A nanobody against amoebiasin-2

The target is amoebiasin-2 from Entamoeba: MKQFIFFALLCTSTYAAIHILTEKEDHATLHISFNDLIKIQLRTNPSTGYAWNIEYPTDTFSLSQDTIKAEPHPSGMVGFPSIREIQLKPLKVGTTTIKLGYSRPWEKGKEPLRSLTYSVVIR

The starting binder is a nanobody of 116 residues: QLQLVESGGGLVQAGGSMRLSCAASGSLGIYWDGWHRQAPGKQRELVAAIYGEATHYDDSVKGRFTISRDNTKNTVYLQMNSLKVEDTAVYYCARRSLTTGGKVYWGQGTQVTVSS

The two are predicted to dock like this:
Amino acid sequence: MKQFIFFALLCTSTYAAIHILTEKEDHATLHISFNDLIKIQLRTNPSTGYAWNIEYPTDTFSLSQDTIKAEPHPSGMVGFPSIREIQLKPLKVGTTTIKLGYSRPWEKGKEPLRSLTYSVVIR
Amino acid sequence: QLQLVESGGGLVQAGGSMRLSCAASGSLGIYWDGWHRQAPGKQRELVAAIYGEATHYDDSVKGRFTISRDNTKNTVYLQMNSLKVEDTAVYYCARRSLTTGGKVYWGQGTQVTVSS
Repeated sequence: MKQFIFFALLCTSTYAAIHILTEKEDHATLHISFNDLIKIQLRTNPSTGYAWNIEYPTDTFSLSQDTIKAEPHPSGMVGFPSIREIQLKPLKVGTTTIKLGYSRPWEKGKEPLRSLTYSVVIR
Repeated sequence: QLQLVESGGGLVQAGGSMRLSCAASGSLGIYWDGWHRQAPGKQRELVAAIYGEATHYDDSVKGRFTISRDNTKNTVYLQMNSLKVEDTAVYYCARRSLTTGGKVYWGQGTQVTVSS
């Protein structure tokens, strides 16, 4: 009596998780899956001329979103900061870093007012 | 595709004024804009920059040149007053991304010639 071996092709939908990074995660290590996304959310005030400059390996991540949104705030409040929102998608597995500096783009050679470093392990 | 088109250049007498325009078509992300110039035999140099409401000027043009932006027209301007012969150059607008290896988009340039 021959037994029929049935091959079931499992087609699973993978859910992409979104990992949030803020100033609080400075020097943290983030562990993500290859299909996940990174969303960096940072306070900024463009009226001052200061901007976040992001540095990441372009062979490791692609940029999928980069926007500035107004943050909700109480009525009548002025000078409230905005949120810079940067979304990165992994292109390969491995360990890498993302660095940001908060500076005026035309002030060459000056140290940033703030610096952030995230370590990322992509599996 | 992002394109930058300068206009407004030409010949002007010393002490005169001129306004350059840089119209952008299509733009993604967060960027800063600038005007650069290149005189014959010299390196291209930043003249003025704008990001948000903040501006920056090279010392050689401070008080004489004004950079501004009209967001409804996606256009950046350079108002040049009290022009000097040494301001003679090809003027380029540029748009720069605030990301790693940030892509720089250049206009084709417009000649400004200041005669004495």

The site spans the target's helical P46 to T48, its strand residues around I54, D66 and R84, and a loop bearing P105 and W106. Binder I30, in CDR1, lies against the strands, as does much of CDR3, while W32 and CDR2 gather around target W106. Numbering is sequential along each chain and follows no antibody scheme.

Each effect comes from comparing modelled complexes, so structures and outcomes alike are computed, not measured. Every round starts from the working design, the best so far, and only improvements are carried forward.

Taken on its own, A54L in CDR2 appears to strongly disfavor predicted binding. The alanine rests against target W106, whereas the leucine cannot be placed reliably. There may be too little room for it, though the uncertain geometry leaves this open.

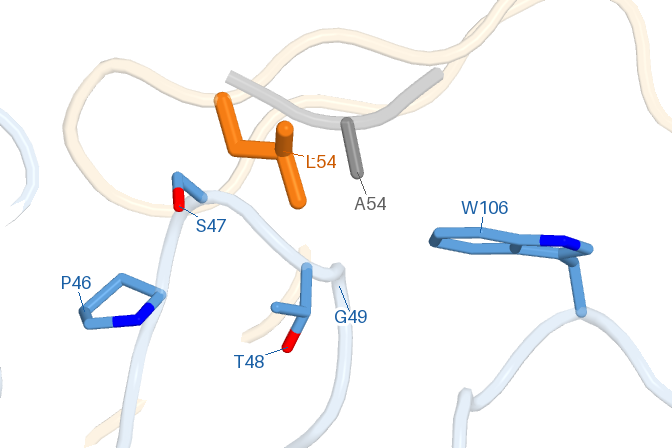
A54L is shown with the old side chain gray, the new one orange, and target P46 to G49 and W106 blue. These views use one predicted model apiece and draw its polar contacts as dashes; a bond that most other predictions lack is treated as absent in the text.

The T55V variant is predicted to lose affinity. This CDR2 threonine only grazes target W106, and valine makes no lasting contact. Binder T100 reaches target T58, but binder Y51 and A54 leave W106, and L98 leaves target P105. Since the two side chains are similar in shape, the hydroxyl may help position the loop.

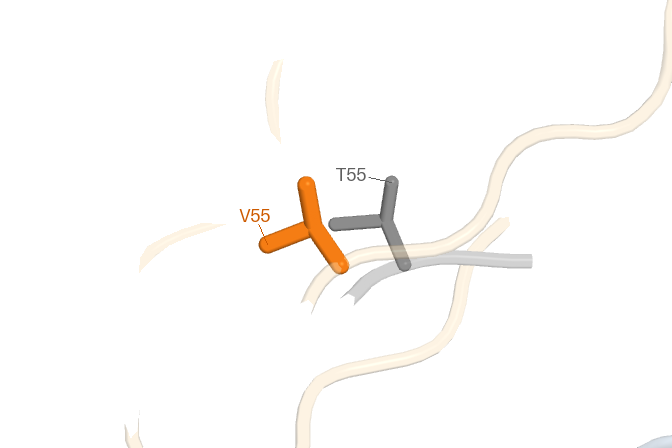
T55V is shown with no target residue near enough to draw.

Modelled binding by the Y51F variant trails that of the working design. The CDR2 tyrosine spans target P46, G49, A51 and W106, and phenylalanine keeps all but W106. Binder A54, L98 and T100 also lose contacts, suggesting that the hydroxyl helps seat the ring and the surrounding interface.

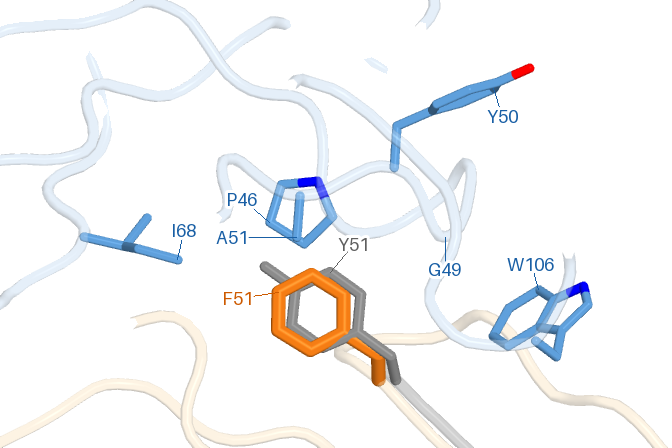
Y51F is shown with target P46, G49, A51 and W106.

The Y51D variant is expected to bind the target far less tightly than the working design. Aspartate merely brushes target P46 and A51, and binder E53, A54 and L98 each lose a contact. A short, charged side chain probably pays to shed water here while covering little of this largely nonpolar patch.

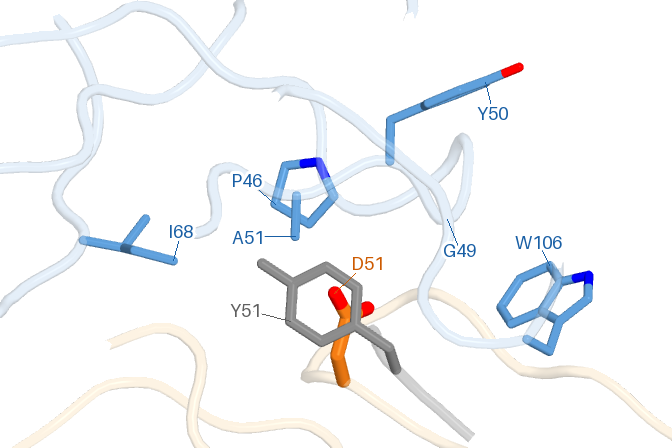
Y51D appears beside target P46, G49, A51 and W106.

The computed outcome for T100W in CDR3, relative to the working design, is a loss. Threonine lies against target Y56; tryptophan instead meets target E55 and forms a backbone hydrogen bond with I54. Meanwhile binder E53 and A54 part from target S47 and W106, so accommodating the large ring may displace CDR2.

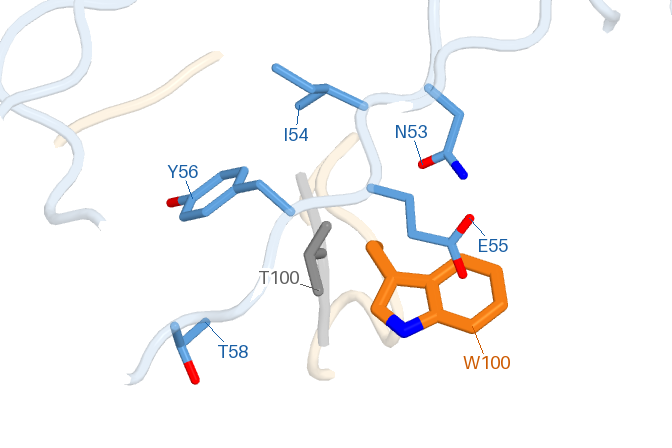
T100W is shown with target I54, E55 and Y56.

By itself, A54V appears to disfavor modelled binding. Valine contacts target S47 and G49 in place of W106. Binder L46 reaches W106 and CDR3 adds backbone hydrogen bonds, but binder I30, Y51 and E53 lose target T67, W106 and S47, respectively. The extra bulk seems to shift the binder into a poorer fit.

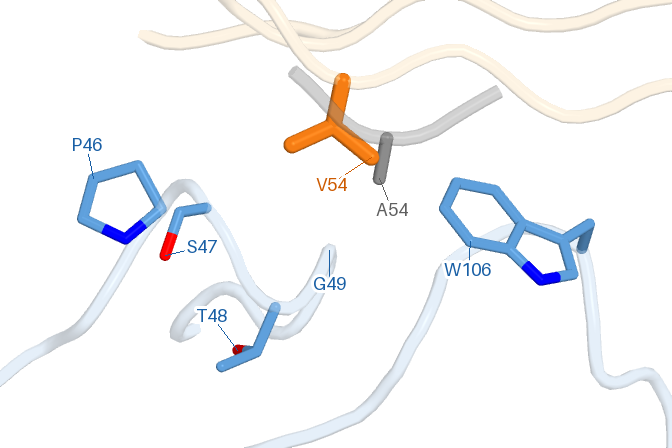
A54V appears with target S47, G49 and W106.

The A49K variant loses much of its predicted affinity. The CDR2 alanine sits against target W106, while lysine finds no stable partner. Binder Y51 and A54 also lose W106, and L98 loses target P105. A long, charged chain probably disrupts the close packing that a methyl group allows around the indole.

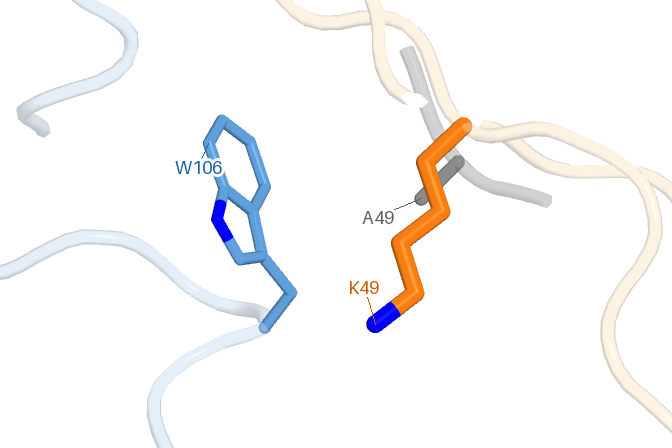
A49K is shown beside target W106.

Computed binding by the Y51L variant falls below that of the working design. Leucine only skims target P46 and A51, without tyrosine's reach to G49 and W106, and binder A54 moves from W106 to target S47. Hydrophobicity alone seems a poor replacement for the flat phenol ring.

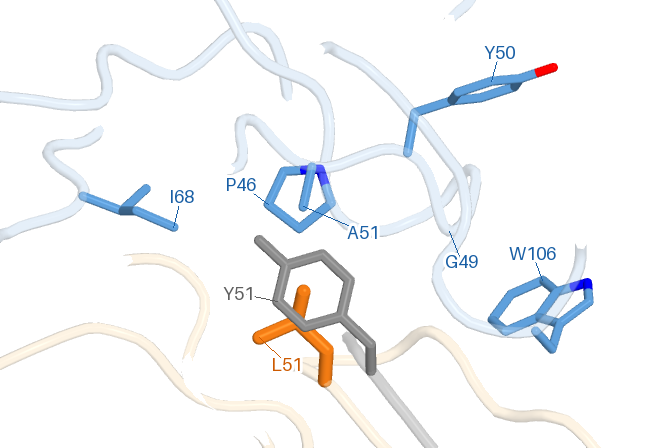
Y51L appears with target P46, G49, A51 and W106.

The complex with the W32F variant is predicted to be less tight than that with the working design. The CDR1 tryptophan covers target P105 and W106, but phenylalanine reaches only P105. Binder Y51 and A54 lose W106 too, which suggests that the larger ring supports the whole cluster.

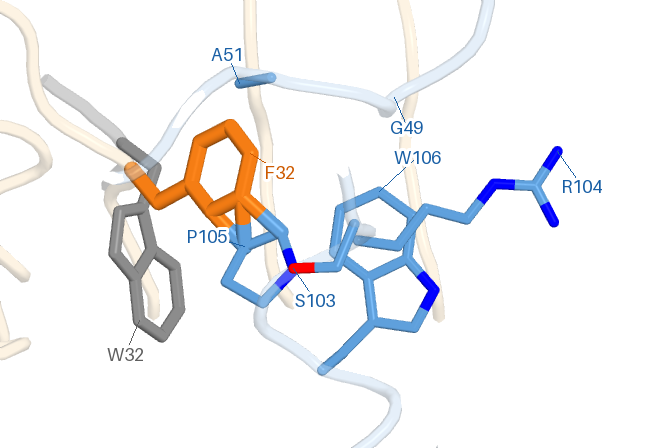
W32F is shown with target S103 to W106.

For G29P in CDR1, the predicted outcome against the working design is a gain. Glycine scarcely meets target D66, whereas proline rests against it. Binder L98 also gains target N53, and G101 forms a backbone hydrogen bond with target I54. Proline may both add contact surface and stiffen the loop. G29P joins the working design.

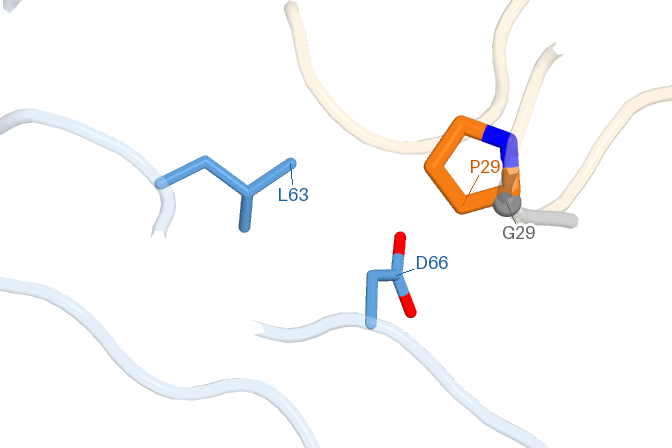
G29P appears beside target L63 and D66.

Taken alone, T99S in CDR3 appears to favor predicted binding. With P29 present, threonine contacts target I54, L63 and D66 and hydrogen bonds to D66 and R84. Serine retains only the bond to D66, and binder L98 loses a backbone bond to target I54. These contacts do not explain the improvement, but T99S is carried forward.

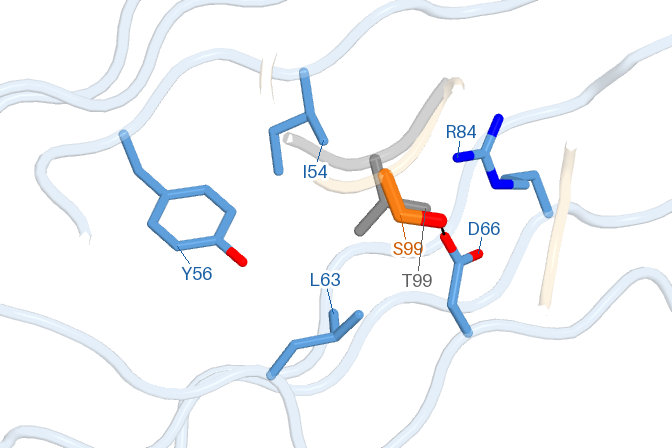
T99S is shown with target I54, L63, D66 and R84.

The Y51A variant of this new working design loses computed affinity. Alanine keeps target G49 and picks up P105 but gives up target P46, A51 and W106. Binder E53 gains a backbone hydrogen bond to target P46, while W32 loses target W106. The new bond apparently cannot make up for the missing ring.

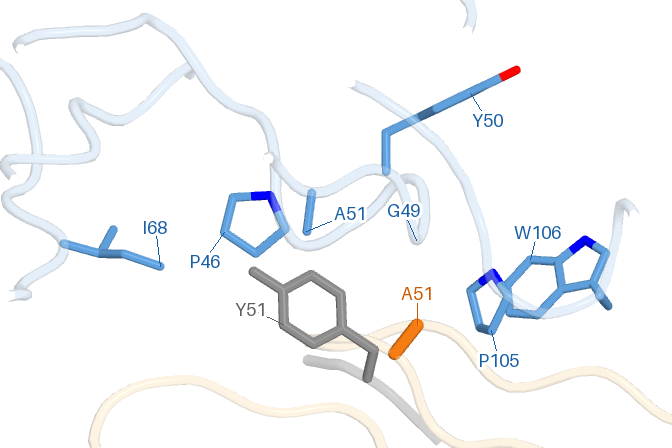
Y51A appears with target P46, G49, A51, P105 and W106.

Predicted binding by the S99R variant resembles that of the working design. Arginine trades serine's hydrogen bond to target D66 for packing against I54 and Y56. Neighboring CDR3 residues gain hydrogen bonds to target N53 and I54 and lose one to R84. The exchanges seem to cancel, and serine stays.

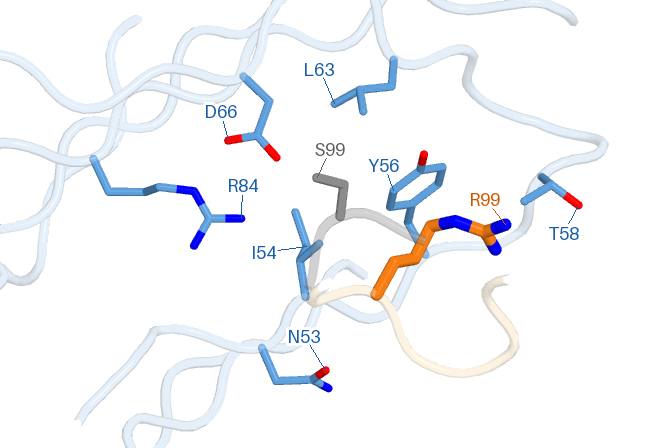
S99R is shown with target I54, Y56, D66 and R84.

The H56L variant is modelled to bind less tightly than the working design. Both side chains at this CDR2 position lie against target W106, and nothing changes elsewhere, so the contacts leave the loss unexplained. Histidine's flat, polar ring may simply suit the indole better.

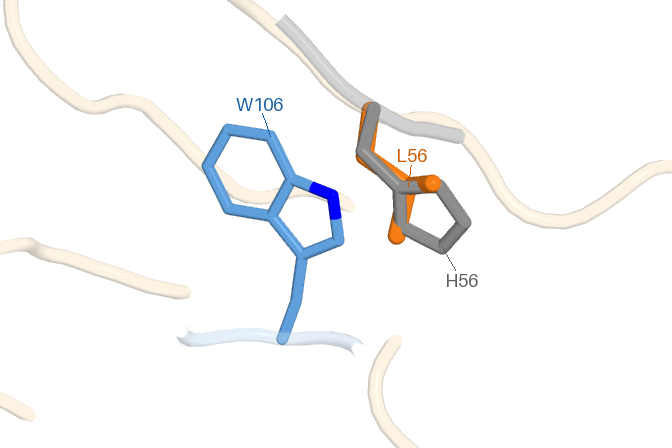
H56L appears beside target W106.

The computed outcome for A54L, now compared with a working design carrying G29P/T99S, is a large loss. Alanine here lightly touches target P46 to G49 and W106. Leucine presses against S47 and T48, while binder I30, Y51 and L98 lose target T67, P46 and A51, respectively. As with valine, local contact seems to come at the expense of the wider fit.

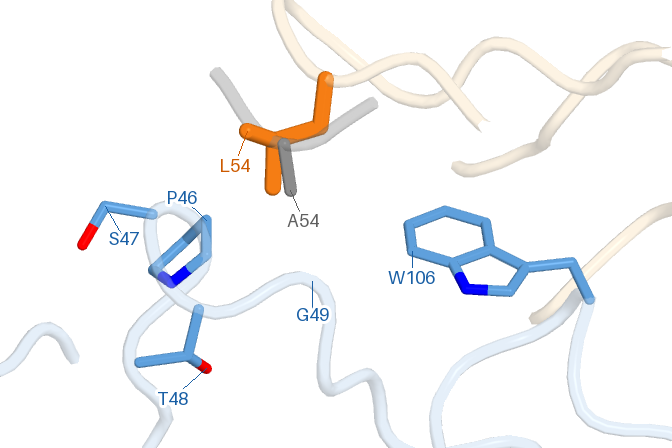
A54L is shown with target P46 to G49 and W106.

On its own, T100G appears to favor modelled binding. Threonine by now only brushes target I54 and Y56, whereas glycine forms a backbone hydrogen bond with I54, although binder L98 loses target A51. Tryptophan also makes this bond yet fares worse, so glycine's advantage may lie in allowing it without bulk. T100G enters the working design.

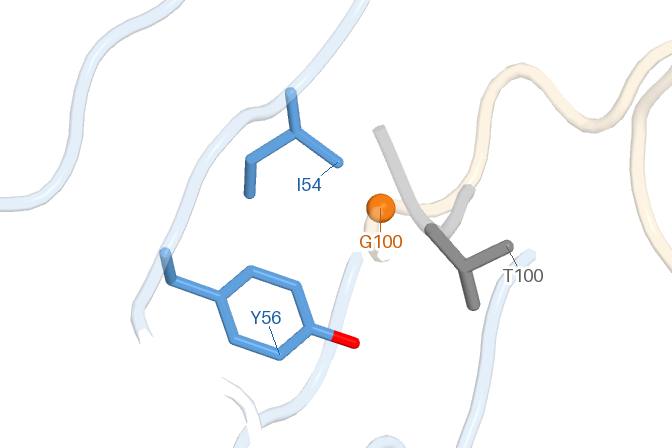
T100G appears with target I54 and Y56.

The Y51A variant, made on this background, is predicted to lose affinity. Alanine now contacts target G49, P105 and W106 but lacks tyrosine's hold on target P46 and A51. Binder E53 again bonds to the backbone of P46, and binder W32 again loses W106, suggesting that tyrosine also helps keep W32 in place.

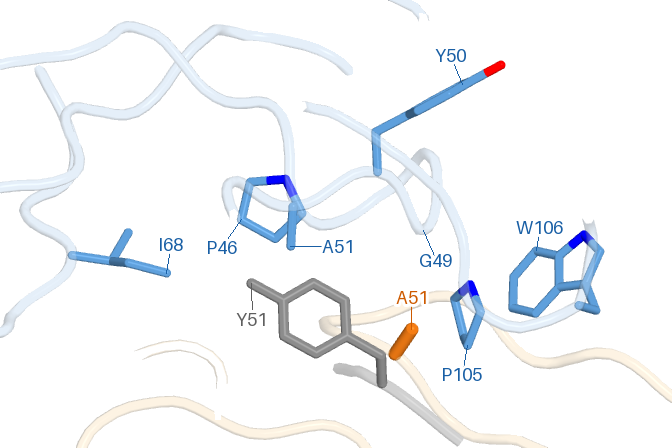
Y51A is shown among target P46, G49, A51, P105 and W106.

The complex with the I30G variant is expected to be far weaker than that with the working design. Isoleucine spans target D66, T67, I68 and R84, while glycine hardly reaches D66. Binder L98 rearranges its contacts, and S99 loses its hydrogen bonds to target Y56 and D66. The isoleucine probably anchors CDR1 and steadies CDR3 beside it.

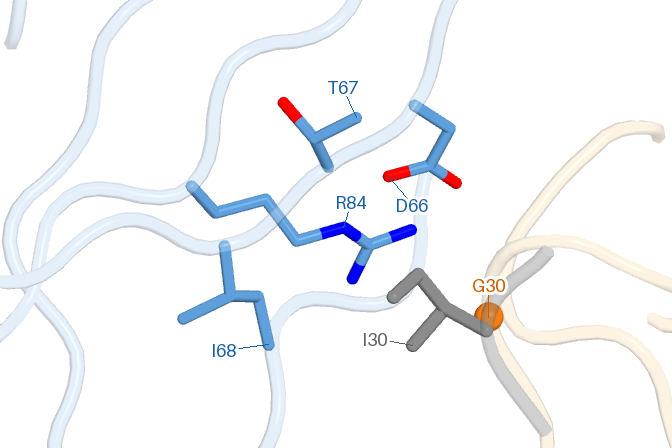
I30G appears with target D66, T67, I68 and R84.

The best design overall carries G29P/T99S/T100G and has a confidently modelled interface, with predicted binding far better than at the start: QLQLVESGGGLVQAGGSMRLSCAASGSLPIYWDGWHRQAPGKQRELVAAIYGEATHYDDSVKGRFTISRDNTKNTVYLQMNSLKVEDTAVYYCARRSLSGGGKVYWGQGTQVTVSS

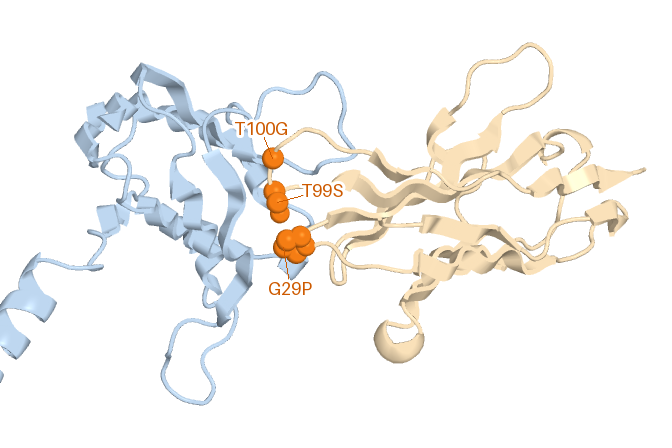
The final complex shows the target in pale blue and the binder in pale orange, with substituted side chains as orange spheres.

The predictions favor a binder that holds two areas of this target. Around target W106 and the patch from P46 to A51, they favor particular rings on the binder: tryptophan at 32, tyrosine at 51 and histidine at 56. Between these, binder positions 49 and 54 do best as alanine. Along the target's strands, they favor proline at binder position 29, the branched hydrocarbon of I30, and a CDR3 that hydrogen bonds through L98 to target R84, through S99 to target Y56 and D66, and through G100 to target I54. Arginine serves about as well as serine at 99, so small size is not required there.

The changes to avoid in the binder, by the same predictions, are added bulk at 54, lysine at 49, tryptophan at 100, valine in place of T55, a smaller ring at 32, and removal of the side chain at 30. Every replacement tried for Y51 lowers predicted binding, the charged aspartate most of all.